The target is a DUF5994 family protein from an unclassified Streptomyces.

Target sequence: MATSVLATRSHEGAEQTLRLQLARHGDHPGILDGAWWPHSRDLARELPVLLAVLDPLWGRITHASVHRATWPHIPGKVPAAGHILRLGWFDAEQDAHTISLLSYTVGRWDLLVVPPPASPDAAAWAMDAACAPDNTCTASALVDAMEHVTMSPLPARSFCTPEQR

Starting minibinder sequence: PEEYRYLAEIIALELIQLLRSGRISEDEFDRAMLEFFRFAKLLGRRGYHEEARRLERIAREIYREFERRQ

Predicted starting complex, target first:
């Protein structure tokens, strides 16, 4: 009896800690809605934790799109948050370091995906930059700039080109 | 800017026709919906908020129709 309770609790332990920051958009929203720093490149493991937080905020998220270059295995469907999430990809039209999330009741959100092996300082910097008001840096530009932050503490704006509108 | 709105409305009409005829795959639908919302977000970023909200409302109806046909 006590063993089964402990197994249930350990099943949702520290490995499921979500690292997510959402942008607060004002008069001129930036091109990213937030940033997510997964612990691995295993979508089937990471997405249920993400959706458990986002579904209540953004409505049921039924589809996500990623770039195949950054996700070596993309399952077609993932059970998450009590429903099925469909996964797809566009290599030519999607930034390599985004995940696009679709909720039919609210809309589309685009999140920076920080590479899992990033250092905490680089990840924190990239997530803050992605969520900054009026951000015009693409997710890939921010990921590229992370290397410069760890080697030189220059602001991301020095390296970013605004996304084509 | 009016071109984004016009293109999105053409895409919406085509999607409705494809759904009613049963000639669209799940993957094709998901890609089209992501593109449709991309146009709506572009309109919103350029200040066309009423137009963006209207396109989002249309997209929700298209999505609901797709779900009914599953």
């Amino acid at each position: 009896m006590a063993t089964s309770v402990l197994a249930t609790r350990s099943h949702e332990g520290a490995e499921q800690t979500l690292r997510l920051q959402l942008a607060r958009h004002g008069d001129h929203p930036g091109i990213l809605d937030g940033a997510w720093w997964p612990h691995s490149r295993d979508l089937a493991r990471e997405l249920p934790v993400l959706l458990a937080v986002l579904d209540p905020l953004w409505g049921r998220i039924t589809h996500a799109s990623v770039h195949r270059a950054t996700w070596p295995h993309i399952p077609g469907k993932v059970p998450a948050a009590g429903h099925i999430l469909r996964l797809g990809w566009f290599d030519a039209e999607q930034d390599a370091h985004t995940i696009s999330l679709l909720s039919y009741t609210v809309g589309r959100w685009d999140l920076l995906v920080v590479p899992p092996p990033a250092s905490p300082d680089a990840a924190a910097w990239a997530m803050d930059a992605a969520c900054a008001p009026d951000n015009t840096c693409t997710a890939s530009a921010l990921v590229d700039a992370m290397e410069h932050v760890t080697m030189s503490p220059l602001p991301a704006r020095s390296f970013c080109t605004p996304e084509q509108r | 800017p009016e071109e984004y709105r016009y293109l999105a409305e053409i895409i919406a009409l085509e999607l409705i026709q494809l759904l009613r005829s049963g000639r669209i795959s799940e993957d094709e639908f998901d890609r089209a919906m992501l593109e449709f919302f991309r146009f709506a977000k572009l309109l919103g970023r350029r200040g066309y908020h009423e137009e963006a909200r209207r396109l989002e409302r249309i997209a929700r109806e298209i999505y609901r129709e797709f779900e009914r046909r599953q």

All structures and binding changes described here are computational predictions, not experimental observations.

Does the binder substitution Arg45→Leu leave the target bound more firmly than the reference does, the reference being the best design so far? No, predicted binding is about as firm. In the binder's second helix, Arg45 rests against the target's Ile31 and near its like-charged Arg165. Leucine meets the target's Pro29 instead, the pose shifts, and binder Lys41 leaves target Arg108. Reduced repulsion may offset lost packing. The starting design remains the reference.

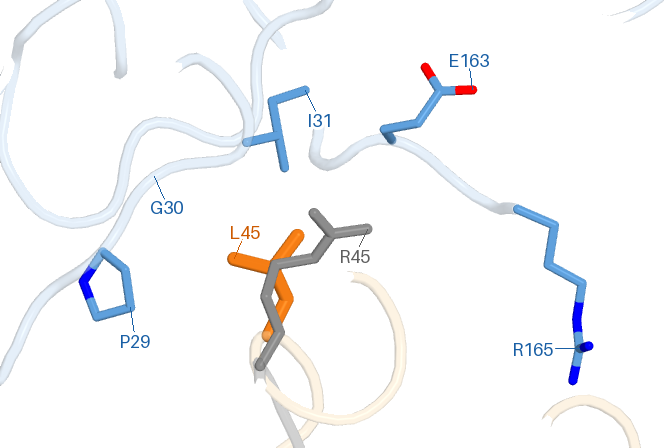
Arg45→Leu is shown with the old side chain in gray, the new one in orange, and target residues, including Pro29, Ile31 and Arg165, in blue. Only one of the repeated predictions is pictured each time, with dashes for its possible hydrogen bonds; some don't hold up in repeat predictions, and the text doesn't count them.

Relative to the reference, is the Glu56→Arg variant a tighter or a looser binder? Tighter, in the prediction. Glu56, in the third helix, has no steady partner, whereas arginine grazes the target's Val106. Binder Arg45 also gains target Pro29, and binder Glu35 no longer sits near the like-charged target Glu93. These indirect changes may matter more than the faint new contact. Arg56 is carried forward.

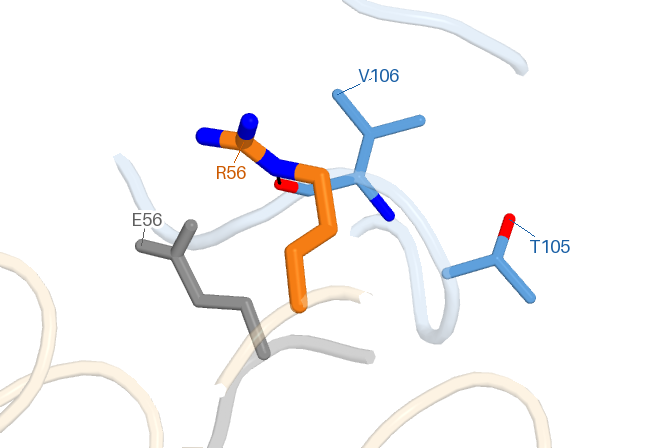
Glu56→Arg is shown with the target's Thr105 and Val106.

Does Glu26→Lys make this a better binder? No, it is predicted to be far worse. Glu26, in the second helix, only brushes the target's Arg86, yet with lysine the binder cannot be placed reliably. Repulsion between positive charges is a plausible cause, though no dependable structure supports it.

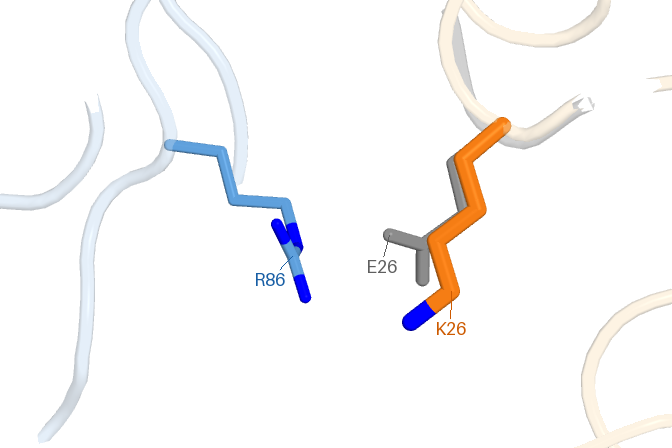
Glu26→Lys is shown with the target's Arg86.

Do Asp30→Ile and Arg64→Asp leave the target bound more firmly? No, less firmly, as modelled. Asp30, in the second helix, hydrogen-bonds to the target's His63 and Tyr104 and forms a salt bridge with its Arg86. Isoleucine lies against target His63 and Leu102 but cannot make those bonds. Binder position 64 has no lasting contact either way, so the lost bonds seem the likelier cause.

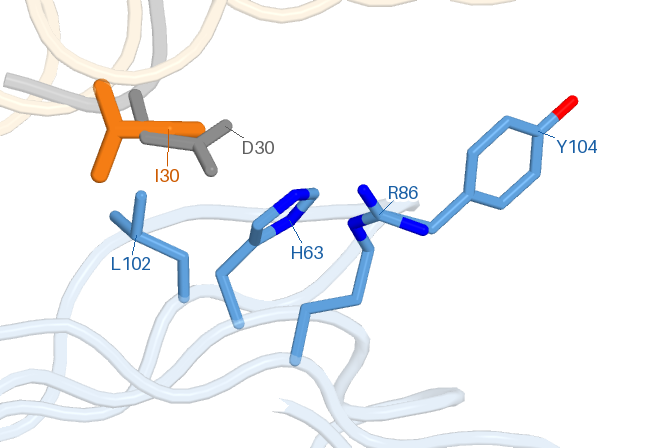
Asp30→Ile is shown with the target's His63, Arg86, Leu102 and Tyr104.

Is the variant with Arg56→Glu and Phe66→Trp tighter or looser than the reference? Far looser, by prediction. Position 56 still grazes the target's Val106, while tryptophan loses Phe66's light touch on target Tyr104. Binder Phe29 also leaves that tyrosine, and binder Arg45 leaves target Pro29. Undoing the earlier gain probably contributes, and the bulkier ring may add to the cost.

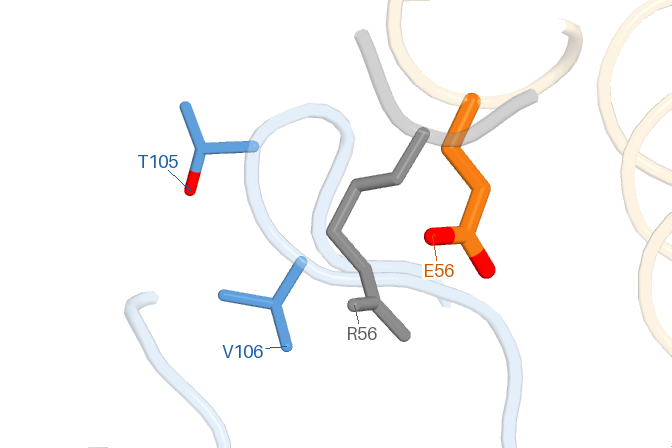
Arg56→Glu is shown with the target's Thr105 and Val106.

Do Asp30→Met and Arg31→Lys improve the binder? No, computed binding is worse. Lysine preserves Arg31's packing against the target's Phe90. Methionine reaches the target's His63, Ala64 and Ser65 but gives up aspartate's hydrogen bonds and salt bridge. Nonpolar contact seems a poor replacement here, although this step does not separate the two substitutions.

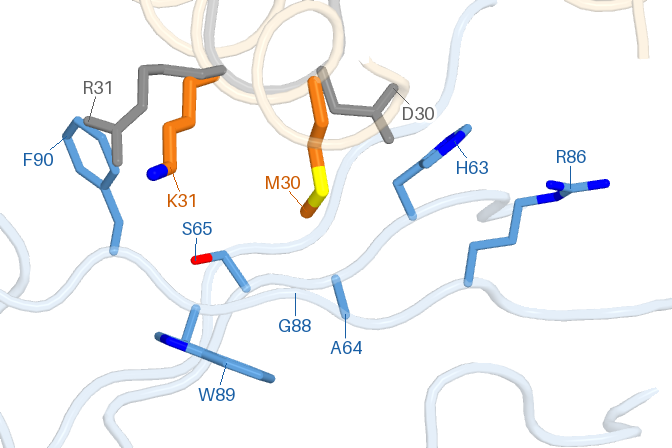
Asp30→Met and Arg31→Lys are shown with target residues including His63, Ser65, Arg86 and Phe90.

With Ala59→Ile and Tyr63→Thr, is the target held more firmly? No, far less firmly in the model. In the third helix, Ala59 skims the target's Tyr104, and binder Tyr63 lies against target Tyr104 and Thr105. Isoleucine makes no steady contact, and threonine keeps only the tyrosine, which binder Phe37 no longer touches. The two branched side chains may disturb the fit around that ring.

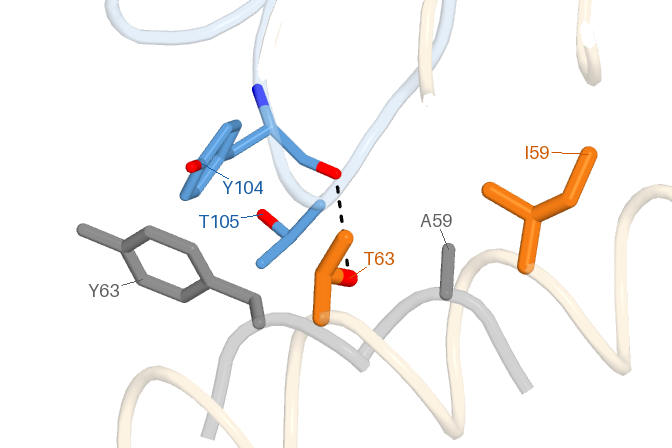
Ala59→Ile and Tyr63→Thr are shown with the target's Tyr104 and Thr105.

Relative to the reference, does Phe29→Leu tighten or loosen binding? It loosens predicted binding. Phe29, in the second helix, presses against the target's Tyr104, which the smaller leucine hardly reaches. Binder Lys41 also loses its hydrogen bond to the backbone of target Arg108. An aromatic ring probably fills this space better.

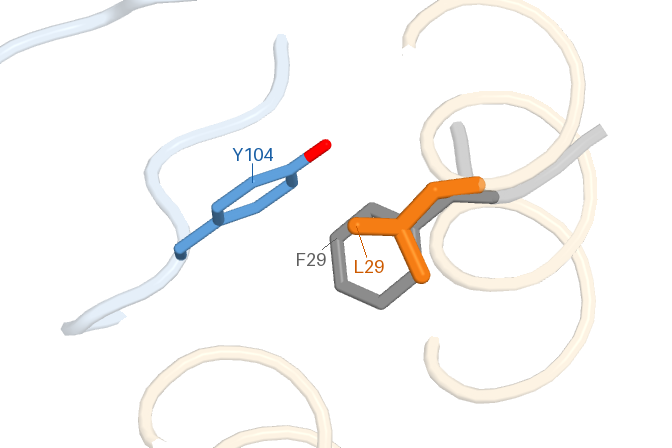
Phe29→Leu is shown with the target's Tyr104.

Do Arg31→Tyr and Lys41→Trp make a better binder? No, a worse one is predicted. Arg31 rests on the target's Phe90, while Lys41, further along the second helix, forms salt bridges with target Asp33 and Asp110 and bonds to the backbone of target Arg108. Neither aromatic replacement finds a steady partner, and the binder adopts a different pose. Losing the charge pairs may remove an anchor.

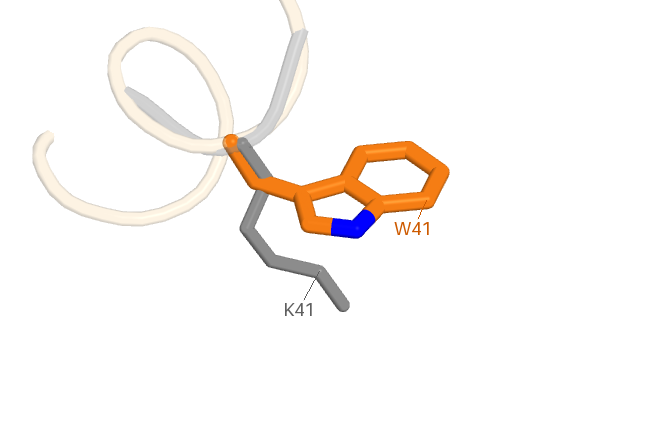
Lys41→Trp is shown with the old binder laid onto the new pose and no target residue near enough to draw.

Does Asp30→Tyr leave the target bound more firmly? No, modelled binding is less firm. Tyrosine leans on the target's His63 and Leu102 without reproducing aspartate's hydrogen bonds or its salt bridge to target Arg86. Binder Glu26 pairs with that arginine instead, apparently without making up the loss. Made alone, this substitution suggests that bulk cannot replace the acid.

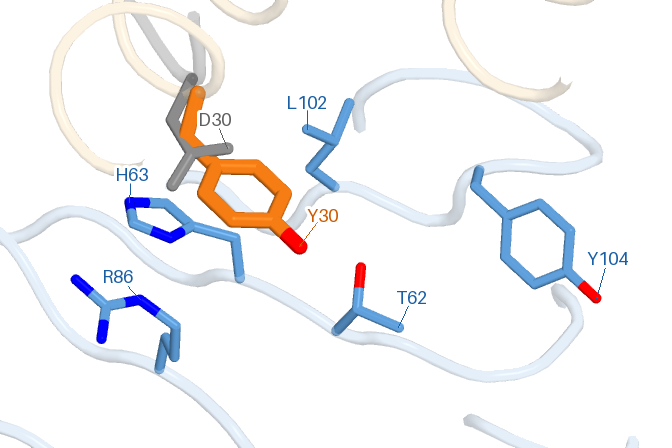
Asp30→Tyr is shown with target residues including His63, Arg86, Leu102 and Tyr104.

Is the Asp30→Asn variant a tighter or a looser binder than the reference? Far looser, as computed. Asparagine has nearly the same shape and keeps the hydrogen bonds to the target's His63 and Tyr104, but being neutral it loses the salt bridge to target Arg86. This points to charge as aspartate's main contribution. The contacts do not explain why asparagine fares worse than tyrosine.

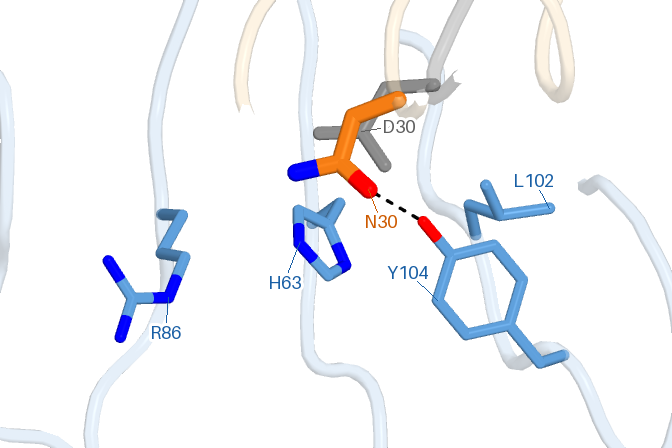
Asp30→Asn is shown with the target's His63, Arg86, Leu102 and Tyr104.

Is the binder better with Asp30→Ile and Tyr63→Ile? No, it is predicted to be much worse. Ile30 again trades polar bonds for packing, and Ile63 keeps the target's Tyr104 but loses its Thr105. Binder Phe29 and Phe37 both leave that tyrosine, and binder Leu34 leaves target Leu102. This wider loosening may compound the missing charge.

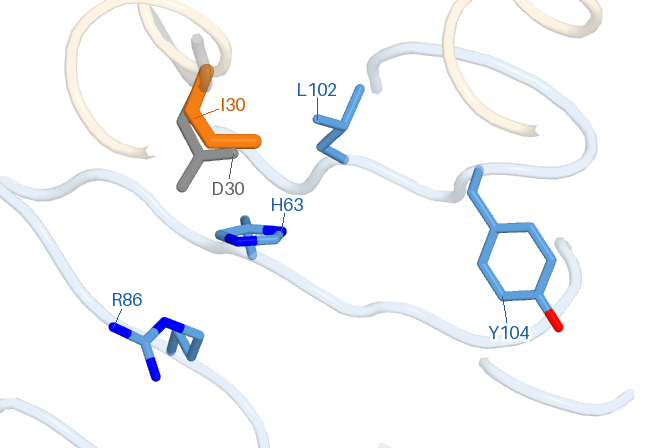
Asp30→Ile is shown with the target's His63, Arg86, Leu102 and Tyr104.

Do Arg31→Ala and Phe37→His give a firmer hold on the target? No, the predicted hold is weaker. Alanine still touches the target's Phe90. Phe37, in the second helix, spans the target's Leu102, Tyr104, Val106, Gly107 and Arg108, of which histidine retains only Leu102 and Gly107. A smaller, more polar ring probably suits this patch less well, though Ala31 may share the blame.

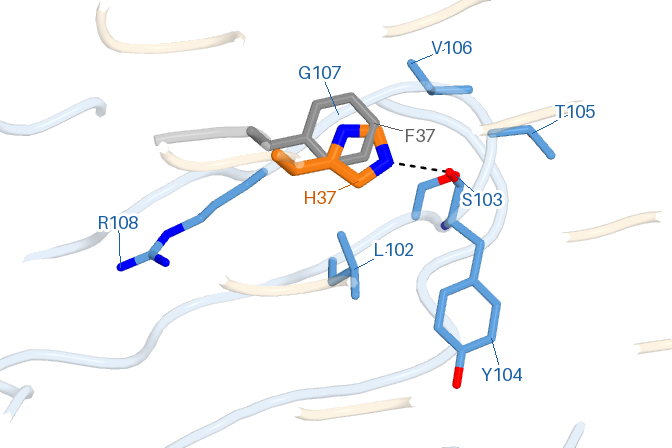
Phe37→His is shown with the target's residues Leu102 through Arg108.

Relative to the reference, is the variant with Leu34→Met and Tyr63→Gln tighter or looser? Far tighter, in the prediction. Leu34, in the second helix, touches the target's His63, Phe90, Leu102 and Arg108. Methionine keeps these, along with a backbone hydrogen bond to that arginine, and extends to target Ala64 and Ser65. Gln63 keeps target Tyr104 but not Thr105. Binder Arg60 gains that tyrosine, while binder Phe29 and Asp30 lose it. The longer, flexible methionine may fit the target's strands better, but neither substitution is tested alone. Both join Arg56 in the new reference.

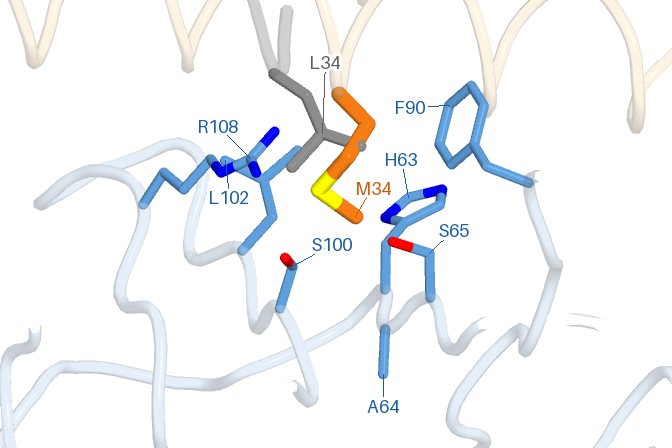
Leu34→Met is shown with target residues including His63, Ala64, Ser65, Phe90 and Leu102.

Do Asp30→Ile and Arg38→Tyr make this a better binder? No, a far worse one, as modelled. Tyrosine keeps Arg38's packing against the target's Arg108 and removes a like-charge pairing. Isoleucine, however, loses the hydrogen bond to target His63 and the salt bridge to target Arg86. The pose shifts, and binder Met33 and Phe37 leave target Tyr104. These losses seem to outweigh any relief from repulsion.

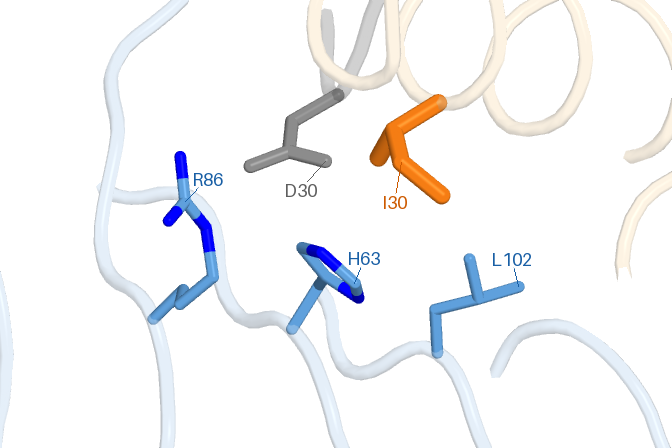
Asp30→Ile is shown with the target's His63, Arg86 and Leu102.

Do Asp27→Asn and Met33→Leu leave the target bound more firmly? No, computed binding is far less firm. Position 27 has no steady partner before or after. Met33, in the second helix, lies against the target's Tyr104, whereas leucine meets its His63 and Leu102. Binder Phe37 also loses the tyrosine, and binder Met34 stops packing against target Arg108. Branching at position 33 may unsettle its neighbours.

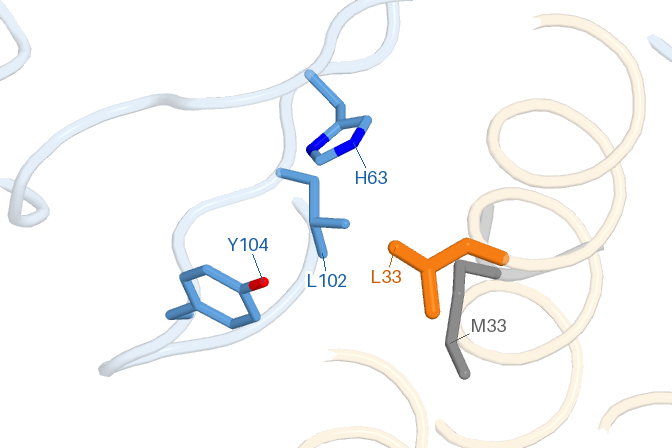
Met33→Leu is shown with the target's His63, Leu102 and Tyr104.

Is the variant with Asp27→Asn and Asp30→Ile tighter or looser than the reference? Looser, by prediction. Unlike Asp27, Asn27 here touches the target's Trp89 and hydrogen-bonds to its backbone, but binder Arg31 loses its own bond there. Isoleucine contacts the target's His63, Arg86, Leu87 and Gly88 without aspartate's polar bonds. Again, added packing apparently fails to replace the charge, and the reference stands.

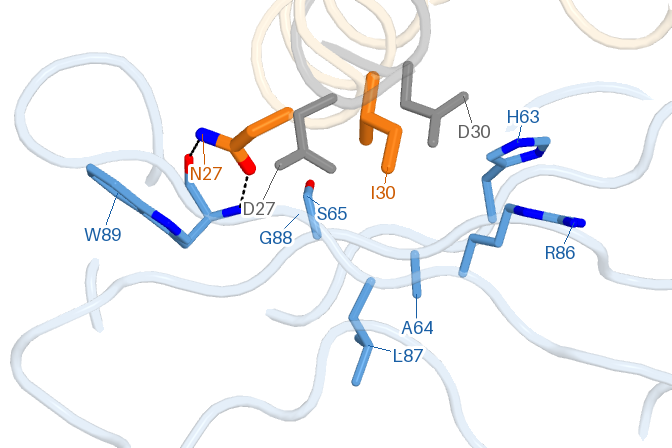
Asp27→Asn and Asp30→Ile are shown with target residues including His63, Arg86, Gly88 and Trp89.

The best design overall carries Leu34→Met, Glu56→Arg and Tyr63→Gln. It has a confidently modelled interface and is predicted to bind far better than the starting design.

Final sequence: PEEYRYLAEIIALELIQLLRSGRISEDEFDRAMMEFFRFAKLLGRRGYHEEARRLRRIAREIQREFERRQ

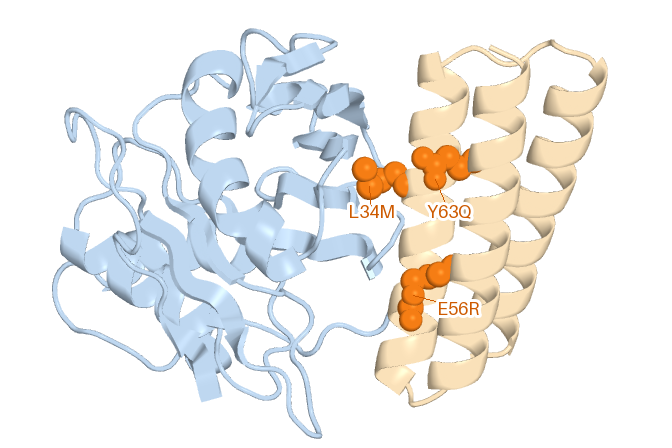
The whole final complex is shown with the target in pale blue, the binder in pale orange, and side chains that differ from the start as orange spheres.

The predictions favor a binder whose second helix offers a nonpolar centre flanked by complementary charges. On one side, acidic Glu26 and Asp30 pair with the target's Arg86, the first also reaching its Lys77 and the second its His63. In the centre, flexible Met33 and Met34 and aromatic Phe37 cover the target's His63, Phe90, Leu102 and Tyr104. On the other side, basic Lys41 and Arg45 meet the target's Asp33, with the lysine also reaching its Asp110. In the third helix, Arg60 and Gln63 rest against target Tyr104, and arginine is favored over glutamate at binder position 56. Met34 and Gln63 are supported only as a pair.

The predictions argue against removing the binder's charge at position 30, reversing it at 26, or exchanging the ring at 29 for leucine. With less certainty, because each comes with another substitution, they also disfavor leucine at 33, histidine at 37, tryptophan at 41, and threonine or isoleucine at 63.